Client: My target is a CENP-V/GFA domain-containing protein from Dothideomycetes fungi. The site for my antibody Fv combines loops and strands with the target's C-terminal tail.

Target: MNGSCQCGSVKFTTPTTQPIRLYCCHCLHCQKQSTSAFGTSAIFPAFSLPKDAPVGLWVNKKTDSGKAMNCYFCKNCGSRIMHDRGIGTVSVKGGLLDGLDWNDGIHIWTKRAVVPIPQGAVTHEGQPPSNENKKPLHQANY

Starting Fv: VH: QVQLVQSGAEVKKPGASVKVSCKAFGYTFTDRDMHWVRQAPGQGLEWVGWIDLNNGDTNYAQKFQGRVTMTRDTSISTAYMELSRLRSDDTAVYYCARAANGKALFFIWGQGTMVTVSS VL: DIQMTQSPSSVSASVGDRVTIACRASESVYQGLNWYQQRPGKAPQLLIYAVEYLASGVPSRFSGSGSGTDFTLTINSLQPEDFATYYCQQSSDNTGTFGGGTKLEIK

The two are predicted to dock like this:
């Protein structure tokens, strides 16, 4: 799956053609991070952004895993691109990706939602269950 | 469709060198790192090293440092692994594997190239 | 260097059995632990990545668990096509260290 920041200075390709999960998070931190009604996270197997791209790093040290969360953004336009906790997966910001099926979006922290949640969407008032299905919903190419 | 196609089997004498090729199809060649993994007959998998196909940077397992050279030709979407000063215990199937960028996570593997080193 | 140790080195089991394979890292690989399946005469295939996530097309009878240094692959209700060798592999950095492998033989 191809993605880029707003200005196009950072271009990347995800390791799979489909995300593991697509989240629409209504929590306060995601609202602030996205400067929007909710944040979007497409979960992928871990990968690195191009070494020669103008990528900045903000390290969030407040994690339960004991590993810092690395928050990557474009130095030229400020787009937040991905979050990496060193846990084998990364969270790519969904608005940067081409071809996501937003009907797959799982809405979490819906108790803080400031917009209507789509009818029929999978929802959680808080965090999603830690034991959710680990099998991909769709066949993905690598 | 995405695939990696390797060069054919090789028979070499001790002290010689071998160069195995791995041609990529169905994706932009430089979008992913290429790794090499070998497997001696009846043995496990052994990581040899990687090459960044965009800039040519390499990293080799210590065991192979000084004997292995990984290169690429981006004009024909082909990665190479050359192993010099061959010994009988270099007899193995050599695989190329496409990894996620910057991680040793191997989603796509070549079919393997048997390299036999015998006196 | 991170060392990866698998146990057992081989196991015999019957169709329908539950099989568990262990993998231990010499230092924490956090969640950067993957499993590969290799059928005789074939290249390895990714089975599980990031401890617990199934690769595309992998049946749900396969599962992974663990964290840090101790990891487990479980096969529920063993099928004839599961006869293969299984390898754990760390990817917490950009070097790919494999375990010694576990050969699963079907009785």
């Amino acid at each position: 799956m191809n993605g880029s920041c707003q200005c196009g200075s950072v271009k990347f390709t995800t390791p799979t053609t489909q995300p593991i999960r697509l989240y629409c998070c209504h929590c306060l931190h995601c609202q602030k991070q996205s400067t929007s009604a909710f944040g979007t996270s497409a979960i992928f197997p871990a990968f690195s952004l191009p070494k020669d791209a103008p990528v900045g790093l903000w390290v969030n040290k407040k994690t339960d895993s004991g590993k810092a969360m690395n928050c990557y953004f474009c130095k030229n336009c400020g787009s937040r691109i991905m979050h990496d906790r060193g846990i084998g997966t990364v969270s790519v910001k969904g608005g940067l990706l081409d071809g996501l099926d937003w009907n797959d979006g799982i809405h979490i922290w819906t108790k803080r939602a400031v917009v209507p949640i789509p009818q029929g969407a999978v929802t959680h008032e808080g965090q999603p269950p830690s034991n959710e299905n680990k099998k991909p919903l769709h066949q993905a190419n690598y | 469709q995405v695939q990696l196609v390797q060069s054919g089997a090789e028979v070499k004498k001790p002290g010689a060198s071998v160069k195995v090729s791995c041609k990529a199809f169905g994706y932009t060649f430089t979008d992913r790192d290429m790794h090499w993994v070998r497997q001696a007959p009846g043995q496990g998998l052994e990581w040899v090293g990687w090459i960044d196909l965009n800039n040519g940077d390499t990293n080799y397992a210590q065991k192979f440092q000084g004997r292995v050279t990984m290169t690429r030709d981006t004009s024909i979407s082909t990665a190479y692994m050359e192993l010099s000063r061959l010994r009988s215990d270099d007899t193995a199937v050599y695989y190329c594997a496409r990894a996620a960028n910057g991680k040793a996570l191997f989603f796509i593997w070549g079919q393997g190239t048997m390299v036999t080193v015998s006196s | 260097d991170i060392q990866m140790t698998q146990s057992p080195s081989s196991v015999s089991a019957s169709v329908g059995d539950r099989v568990t394979i262990a993998c231990r890292a010499s230092e924490s690989v956090y969640q950067g632990l993957n499993w590969y399946q290799q059928r005789p005469g074939k290249a390895p295939q990714l089975l599980i990545y990031a401890v617990e996530y199934l690769a595309s097309g992998v049946p749900s009878r396969f599962s992974g668990s663990g964290s840090g240094t101790d990891f487990t692959l479980t096969i529920n209700s063993l099928q004839p096509e599961d006869f293969a060798t299984y390898y754990c592999q760390q990817s917490s950095d950009n070097t790919g260290t494999f375990g010694g492998g576990t050969k699963l033989e079907i009785k």

Consultant: All structures here are computed, and every effect rests on a prediction of the interface, not a measurement. H: and L: mark the antibody's heavy and light chains, each numbered sequentially; target residues have no prefix.

Client: Is H:D52L/L:Y53H a neutral change as far as binding goes?

Consultant: No, it's predicted to be detrimental, so the starting design remains the running best. H:Asp52 in CDR-H2 forms a salt bridge with Lys51, while L:Tyr53 in CDR-L2 rests against Ile20, Thr89 and Lys134. The mutant has no reliable modelled pose. Leucine removes the charge and histidine offers a smaller, more polar ring, but neither swap can be blamed alone.

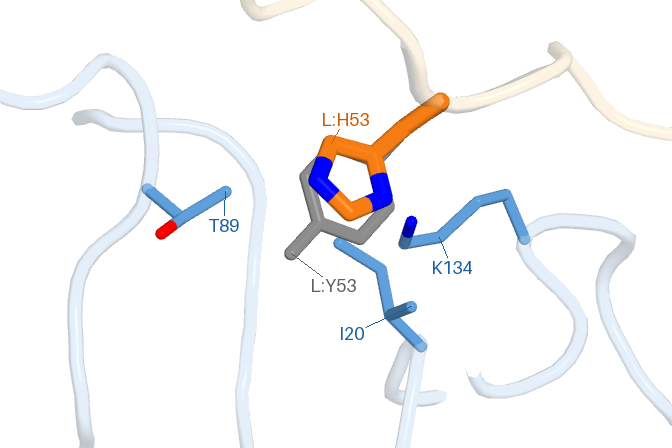
L:Y53H, overlaid on the earlier pose, with the old side chain gray, the new one orange, and target residues Ile20, Thr89 and Lys134 blue. Only one of the repeated predictions is pictured each time, with dashes for its possible hydrogen bonds; the description keeps to bonds found in a majority of the models.

Client: Is H:K103G worth synthesizing if my goal is tighter binding?

Consultant: No, it's expected to bind worse. H:Lys103 in CDR-H3 leans on Ala46, and with glycine the antibody cannot be placed with confidence. Removing the side chain may both cost that packing and loosen the loop.

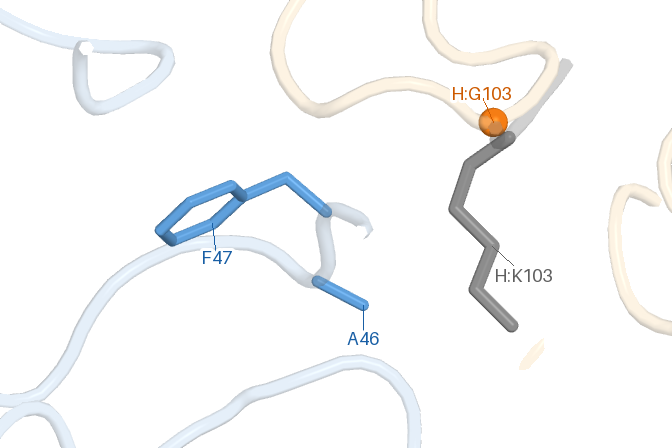
H:K103G, overlaid on the earlier pose, beside target residues Ala46 and Phe47.

Client: Does the L:Q31G mutant still hold onto the target as well as before?

Consultant: Yes, and far better in the prediction, making it the running best. L:Gln31 in CDR-L1 lies against Ile87, whereas glycine only grazes Gly86, Ile87 and Gly88. Elsewhere, H:Asp52 loses its salt bridge to Lys51, and H:Ala100 its contact with Phe47. These contacts don't explain the gain; glutamine may simply fit this loop poorly.

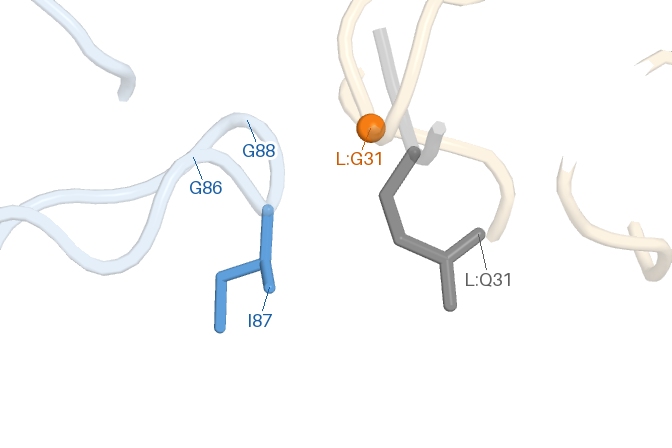
L:Q31G beside target residues Gly86, Ile87 and Gly88.

Client: Would H:R32F leave the antibody binding any differently from the running best?

Consultant: Yes, it's predicted to bind more strongly, and the swap is kept. In the running best, H:Arg32 in CDR-H1 touches Pro15 and hydrogen-bonds to the backbone of Thr14, Pro15 and Tyr142. Phenylalanine gives up those bonds and settles against Thr13 and Pro15, while H:Phe107 gains contact with Thr16. An aromatic face probably suits the proline ring, and it is cheaper to shield from water than a charge.

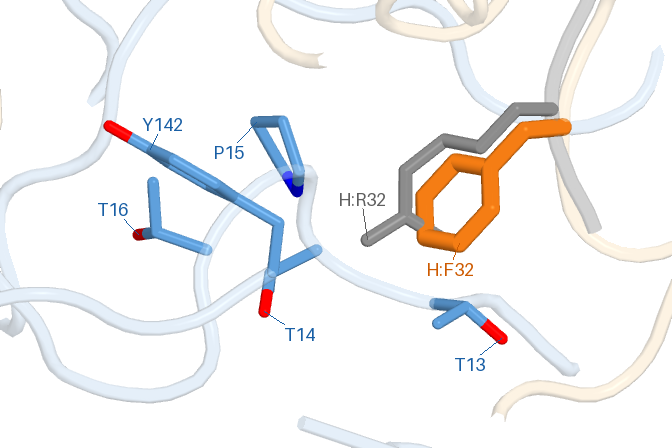
H:R32F among target residues Thr13, Thr14, Pro15, Thr16 and Tyr142.

Client: Does H:G102T lose or gain affinity relative to the running best?

Consultant: It loses a great deal of predicted affinity. H:Gly102 in CDR-H3 just brushes Ser48, and the threonine mutant has no dependable pose. A branched side chain may crowd this spot or resist a backbone shape that glycine adopts easily.

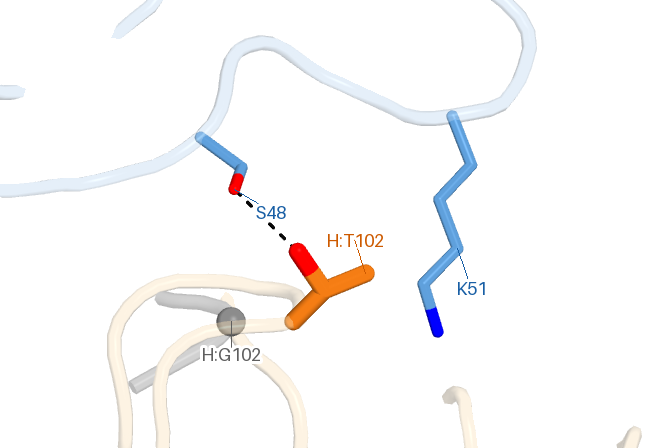
H:G102T near target residues Ser48 and Lys51.

Client: Would L:Y30N/L:G32N/L:S92K help or hurt the interaction?

Consultant: Help, according to the prediction, so all three swaps carry forward. In CDR-L1, L:Tyr30 only skims Gly86 through Gly88, whereas asparagine hydrogen-bonds to Lys67 and the Gly86 backbone. L:Gly32 has no lasting contact, but L:Asn32 bonds to the backbone of Gly86 and Gly88. Neither serine nor lysine at L:92 in CDR-L3 steadily engages the target. Short amides plausibly suit the exposed backbone of a glycine-rich loop, although no swap is isolated here.

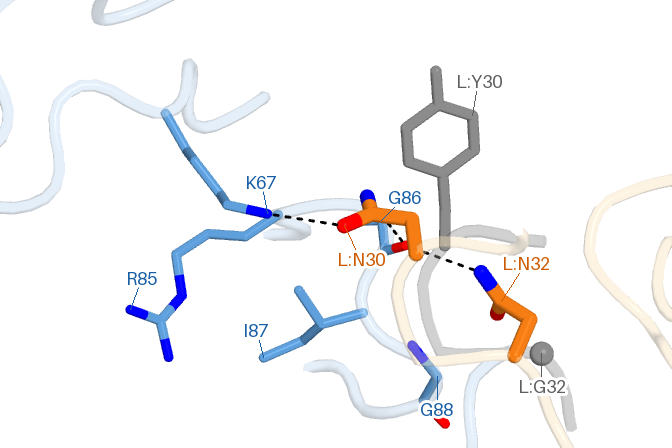
L:Y30N/L:G32N with target residues Lys67 and Arg85 through Gly88.

Client: Is H:R98N neutral for binding?

Consultant: No, its computed effect is detrimental. H:Arg98, at the base of CDR-H3, lies against Tyr142, while asparagine makes no stable contact. H:Phe32 also loses Thr13 and H:Phe107 loses Thr16, though H:Ala100 regains Phe47. Asparagine is probably too short to reach the tail.

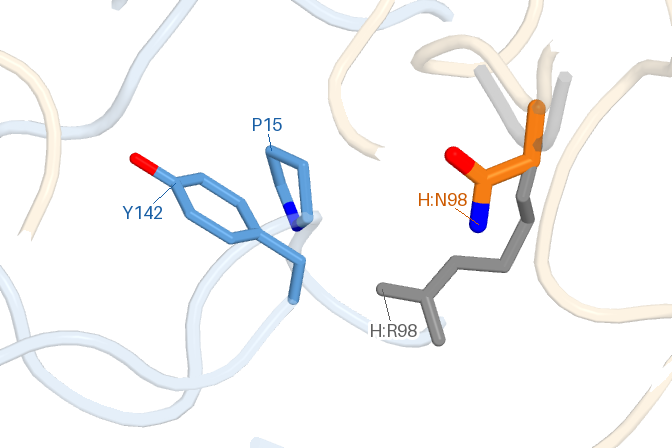
H:R98N with target residues Pro15 and Tyr142.

Client: Is L:G31M worth making for tighter binding?

Consultant: Probably not; predicted binding looks about the same, so glycine stays. L:Gly31 lightly touches Ile87 and Gly88, and methionine packs against Ile87 without evident benefit. There is room for a long side chain in this version of the loop, so size alone seems a poor explanation for glutamine's earlier showing.

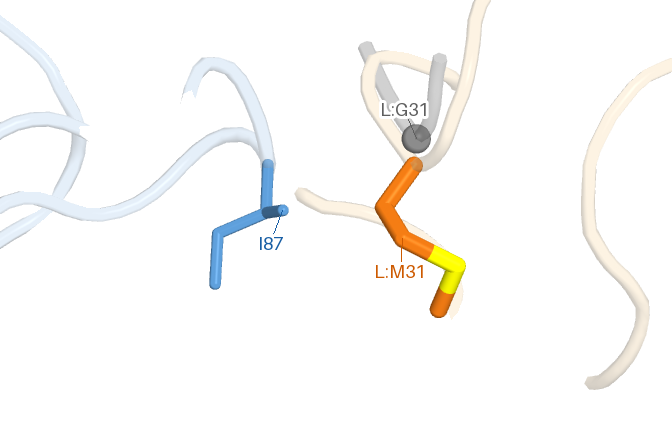
L:G31M beside target residue Ile87.

Client: Does H:A100D/L:G31S hold on as well as the running best?

Consultant: No, it's predicted to hold on far less well. H:Ala100 in CDR-H3 sits against Pro15, and L:Gly31 grazes Ile87 and Gly88; the mutant's placement is too uncertain to assign contacts. Since L:31 tolerates methionine, I suspect the charged aspartate beside nonpolar Pro15, but serine could contribute.

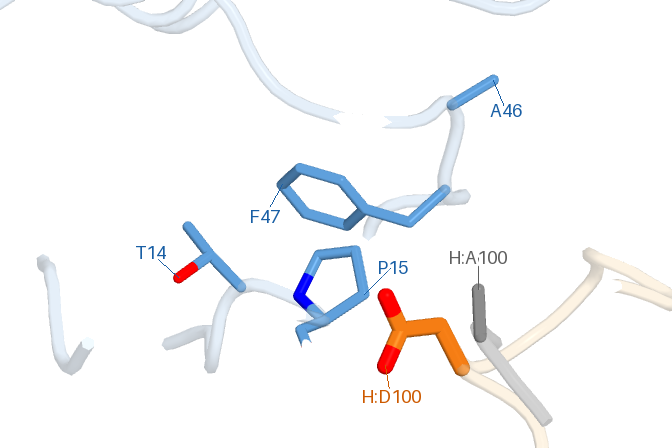
H:A100D, overlaid on the earlier pose, with target residues Thr14, Pro15, Ala46 and Phe47.

Client: Would L:L54Y/L:S56Y make the antibody bind any differently?

Consultant: Yes, more strongly as modelled, and this becomes the running best. Both swaps lie in CDR-L2. L:Tyr54 keeps leucine's backbone-to-backbone hydrogen bond with Lys134 and adds packing against Lys134 and Lys135.

L:Ser56 hydrogen-bonds to the Ala140 backbone, touches Tyr142 and bonds to it through its own backbone. Tyrosine keeps the Tyr142 interactions, trades the Ala140 bond for one to the Gln18 backbone, and spreads across Thr16, Pro136, Gln139, Ala140 and Asn141. L:Asn30 loses its bond to Lys67. Broader coverage of the tail probably explains the gain, though each tyrosine's share is unknown.

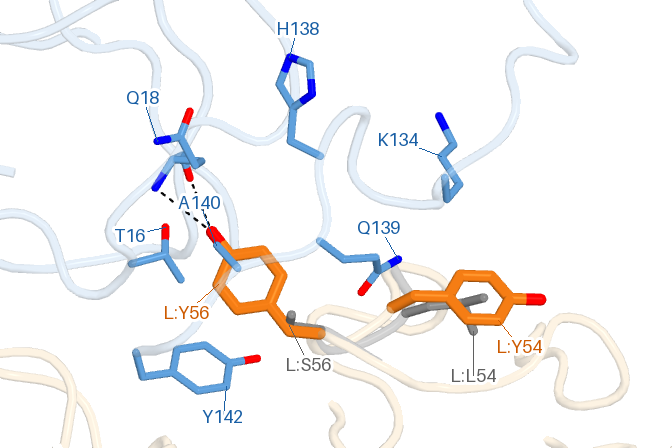
L:L54Y/L:S56Y with target residues Thr16, Gln18, Lys134, Gln139, Ala140 and Tyr142.

Client: Does L:Y53S gain or lose affinity?

Consultant: It loses predicted affinity by a wide margin. L:Tyr53 covers Ile20, Thr89 and Lys134, whereas serine scarcely reaches Ile20 and Lys134. H:Phe32 also loses Thr13. Serine retains a hydroxyl, so the large ring is probably what matters, consistent with the earlier mutant carrying histidine here.

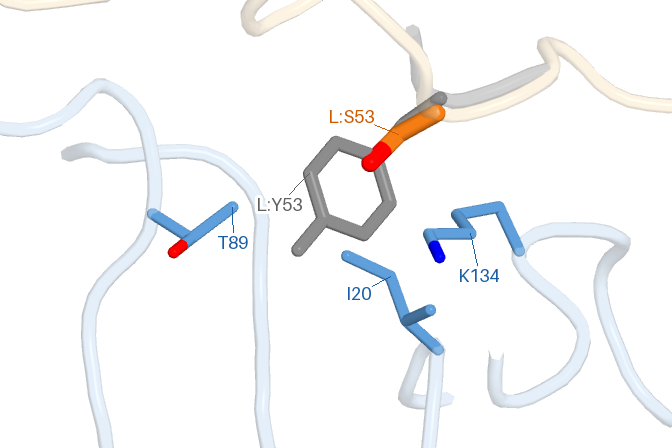
L:Y53S with target residues Ile20, Thr89 and Lys134.

Client: Would H:G102N/H:F107P/L:Y49L help or hurt?

Consultant: Hurt, and severely, by the prediction. In the running best, H:Gly102 brushes Ser48, H:Phe107 in CDR-H3 nestles among Pro15, Thr16, Pro45 and Tyr142, and framework residue L:Tyr49 meets Ile20 and Pro45. No trustworthy pose emerges for the mutant. It removes two aromatic rings, constrains the loop with proline and replaces a glycine that already looks sensitive; any of these could be responsible.

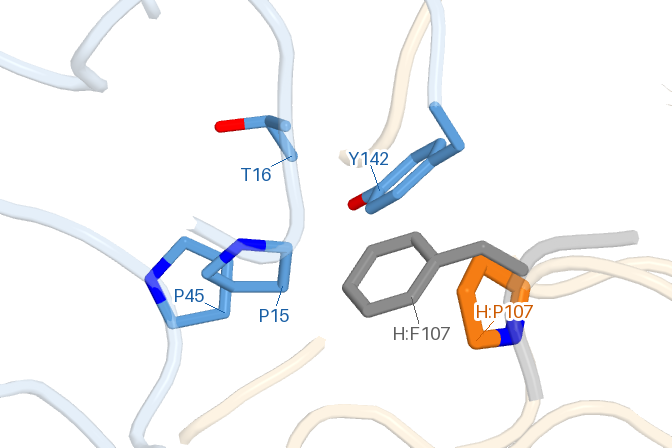
H:F107P among target residues Pro15, Thr16, Pro45 and Tyr142.

Client: Is H:N101D/H:I108Q/L:E52S a neutral change?

Consultant: No, it's computed to be strongly detrimental. In CDR-H3, aspartate preserves the backbone pairing of H:Asn101 with Ser48, but glutamine loses the packing of H:Ile108 against Tyr142. In CDR-L2, serine touches Lys134 as L:Glu52 does and adds a hydrogen bond to it.

Elsewhere, H:Asp31 gains a bond to Thr13 and L:Asn30 to Lys67, while H:Phe32 loses Thr13 and L:Tyr56 loses Asn141. Lost packing and altered charges may outweigh the new bonds, but the swaps' effects can't be separated.

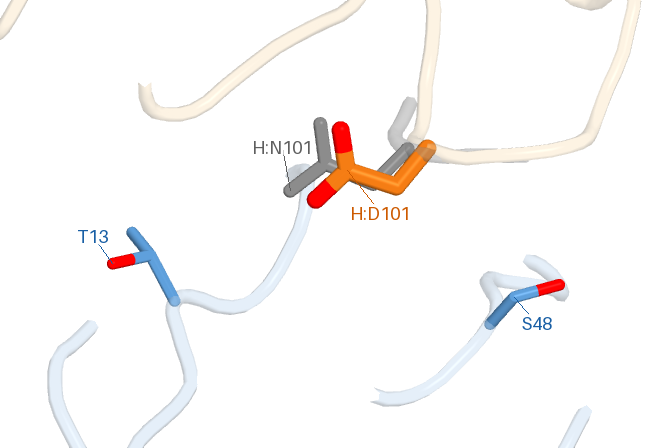
H:N101D with target residues Thr13 and Ser48.

Client: Is H:N101I/H:L105I/L:N30G worth synthesizing for a tighter grip?

Consultant: No, it's expected to bind far worse. H:Ile101 keeps the backbone bond to Ser48. In the same loop, H:Leu105 skims Pro45, and isoleucine skims both Pro45 and Ala46. Glycine at L:30 reduces asparagine's hydrogen bond with Gly86 to a faint touch.

L:Asn32 also loses its Gly86 bond, and both H:Phe32 and H:Phe107 leave Pro15. New contacts join H:Asp31 to Thr13, H:Lys103 to Phe47 and the L:Gly31 backbone to Gly86, but apparently don't compensate. No single swap can be held responsible.

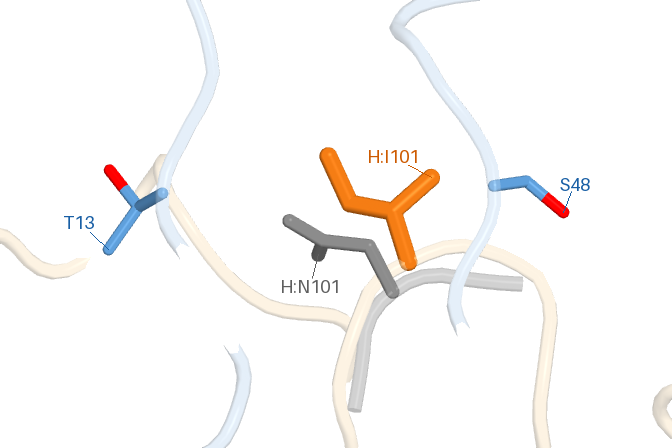
H:N101I with target residues Thr13 and Ser48.

Client: Which design ranks best overall?

Consultant: The one combining H:R32F with L:Y30N/L:Q31G/L:G32N/L:L54Y/L:S56Y/L:S92K. Its predicted binding is far better than the starting design's, and its interface is confidently modelled.

Its sequence: VH: QVQLVQSGAEVKKPGASVKVSCKAFGYTFTDFDMHWVRQAPGQGLEWVGWIDLNNGDTNYAQKFQGRVTMTRDTSISTAYMELSRLRSDDTAVYYCARAANGKALFFIWGQGTMVTVSS VL: DIQMTQSPSSVSASVGDRVTIACRASESVNGNLNWYQQRPGKAPQLLIYAVEYYAYGVPSRFSGSGSGTDFTLTINSLQPEDFATYYCQQSKDNTGTFGGGTKLEIK

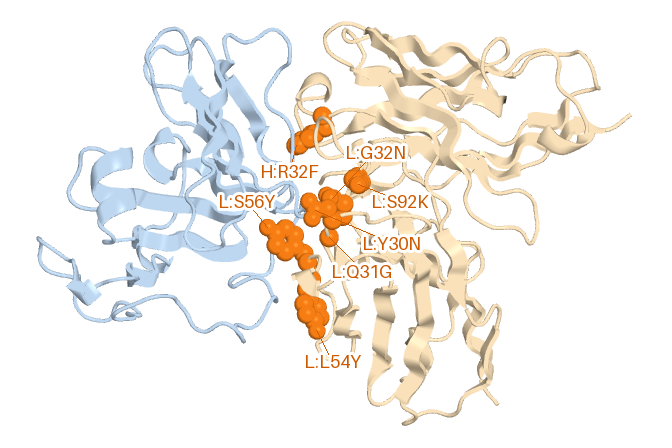
The whole final complex, with the target pale blue, the antibody pale orange, and side chains that differ from the start as orange spheres.

Client: So what does this target want from a binder?

Consultant: The predictions favor aromatic packing. Around Pro15, that means H:Phe32 and H:Phe107, alongside small, nonpolar H:Ala100. Around Ile20, it means L:Tyr53 and L:Tyr49. Along the tail, they favor L:Tyr54 and L:Tyr56, with long H:Arg98 and hydrophobic H:Ile108 meeting Tyr142. The Gly86 loop appears to suit asparagines at L:30 and L:32, with glycine or methionine between them, while CDR-H3 does best keeping H:Gly102 and H:Lys103.

Single swaps support the choices at H:32, H:98, H:102, H:103, L:31 and L:53; the rest rely on contacts and combined swaps. The predictions argue against shrinking the interface rings, shortening H:Arg98 or H:Lys103, enlarging H:Gly102, using glutamine at L:31 and, more tentatively, putting charge beside Pro15 or trading packing for extra hydrogen bonds.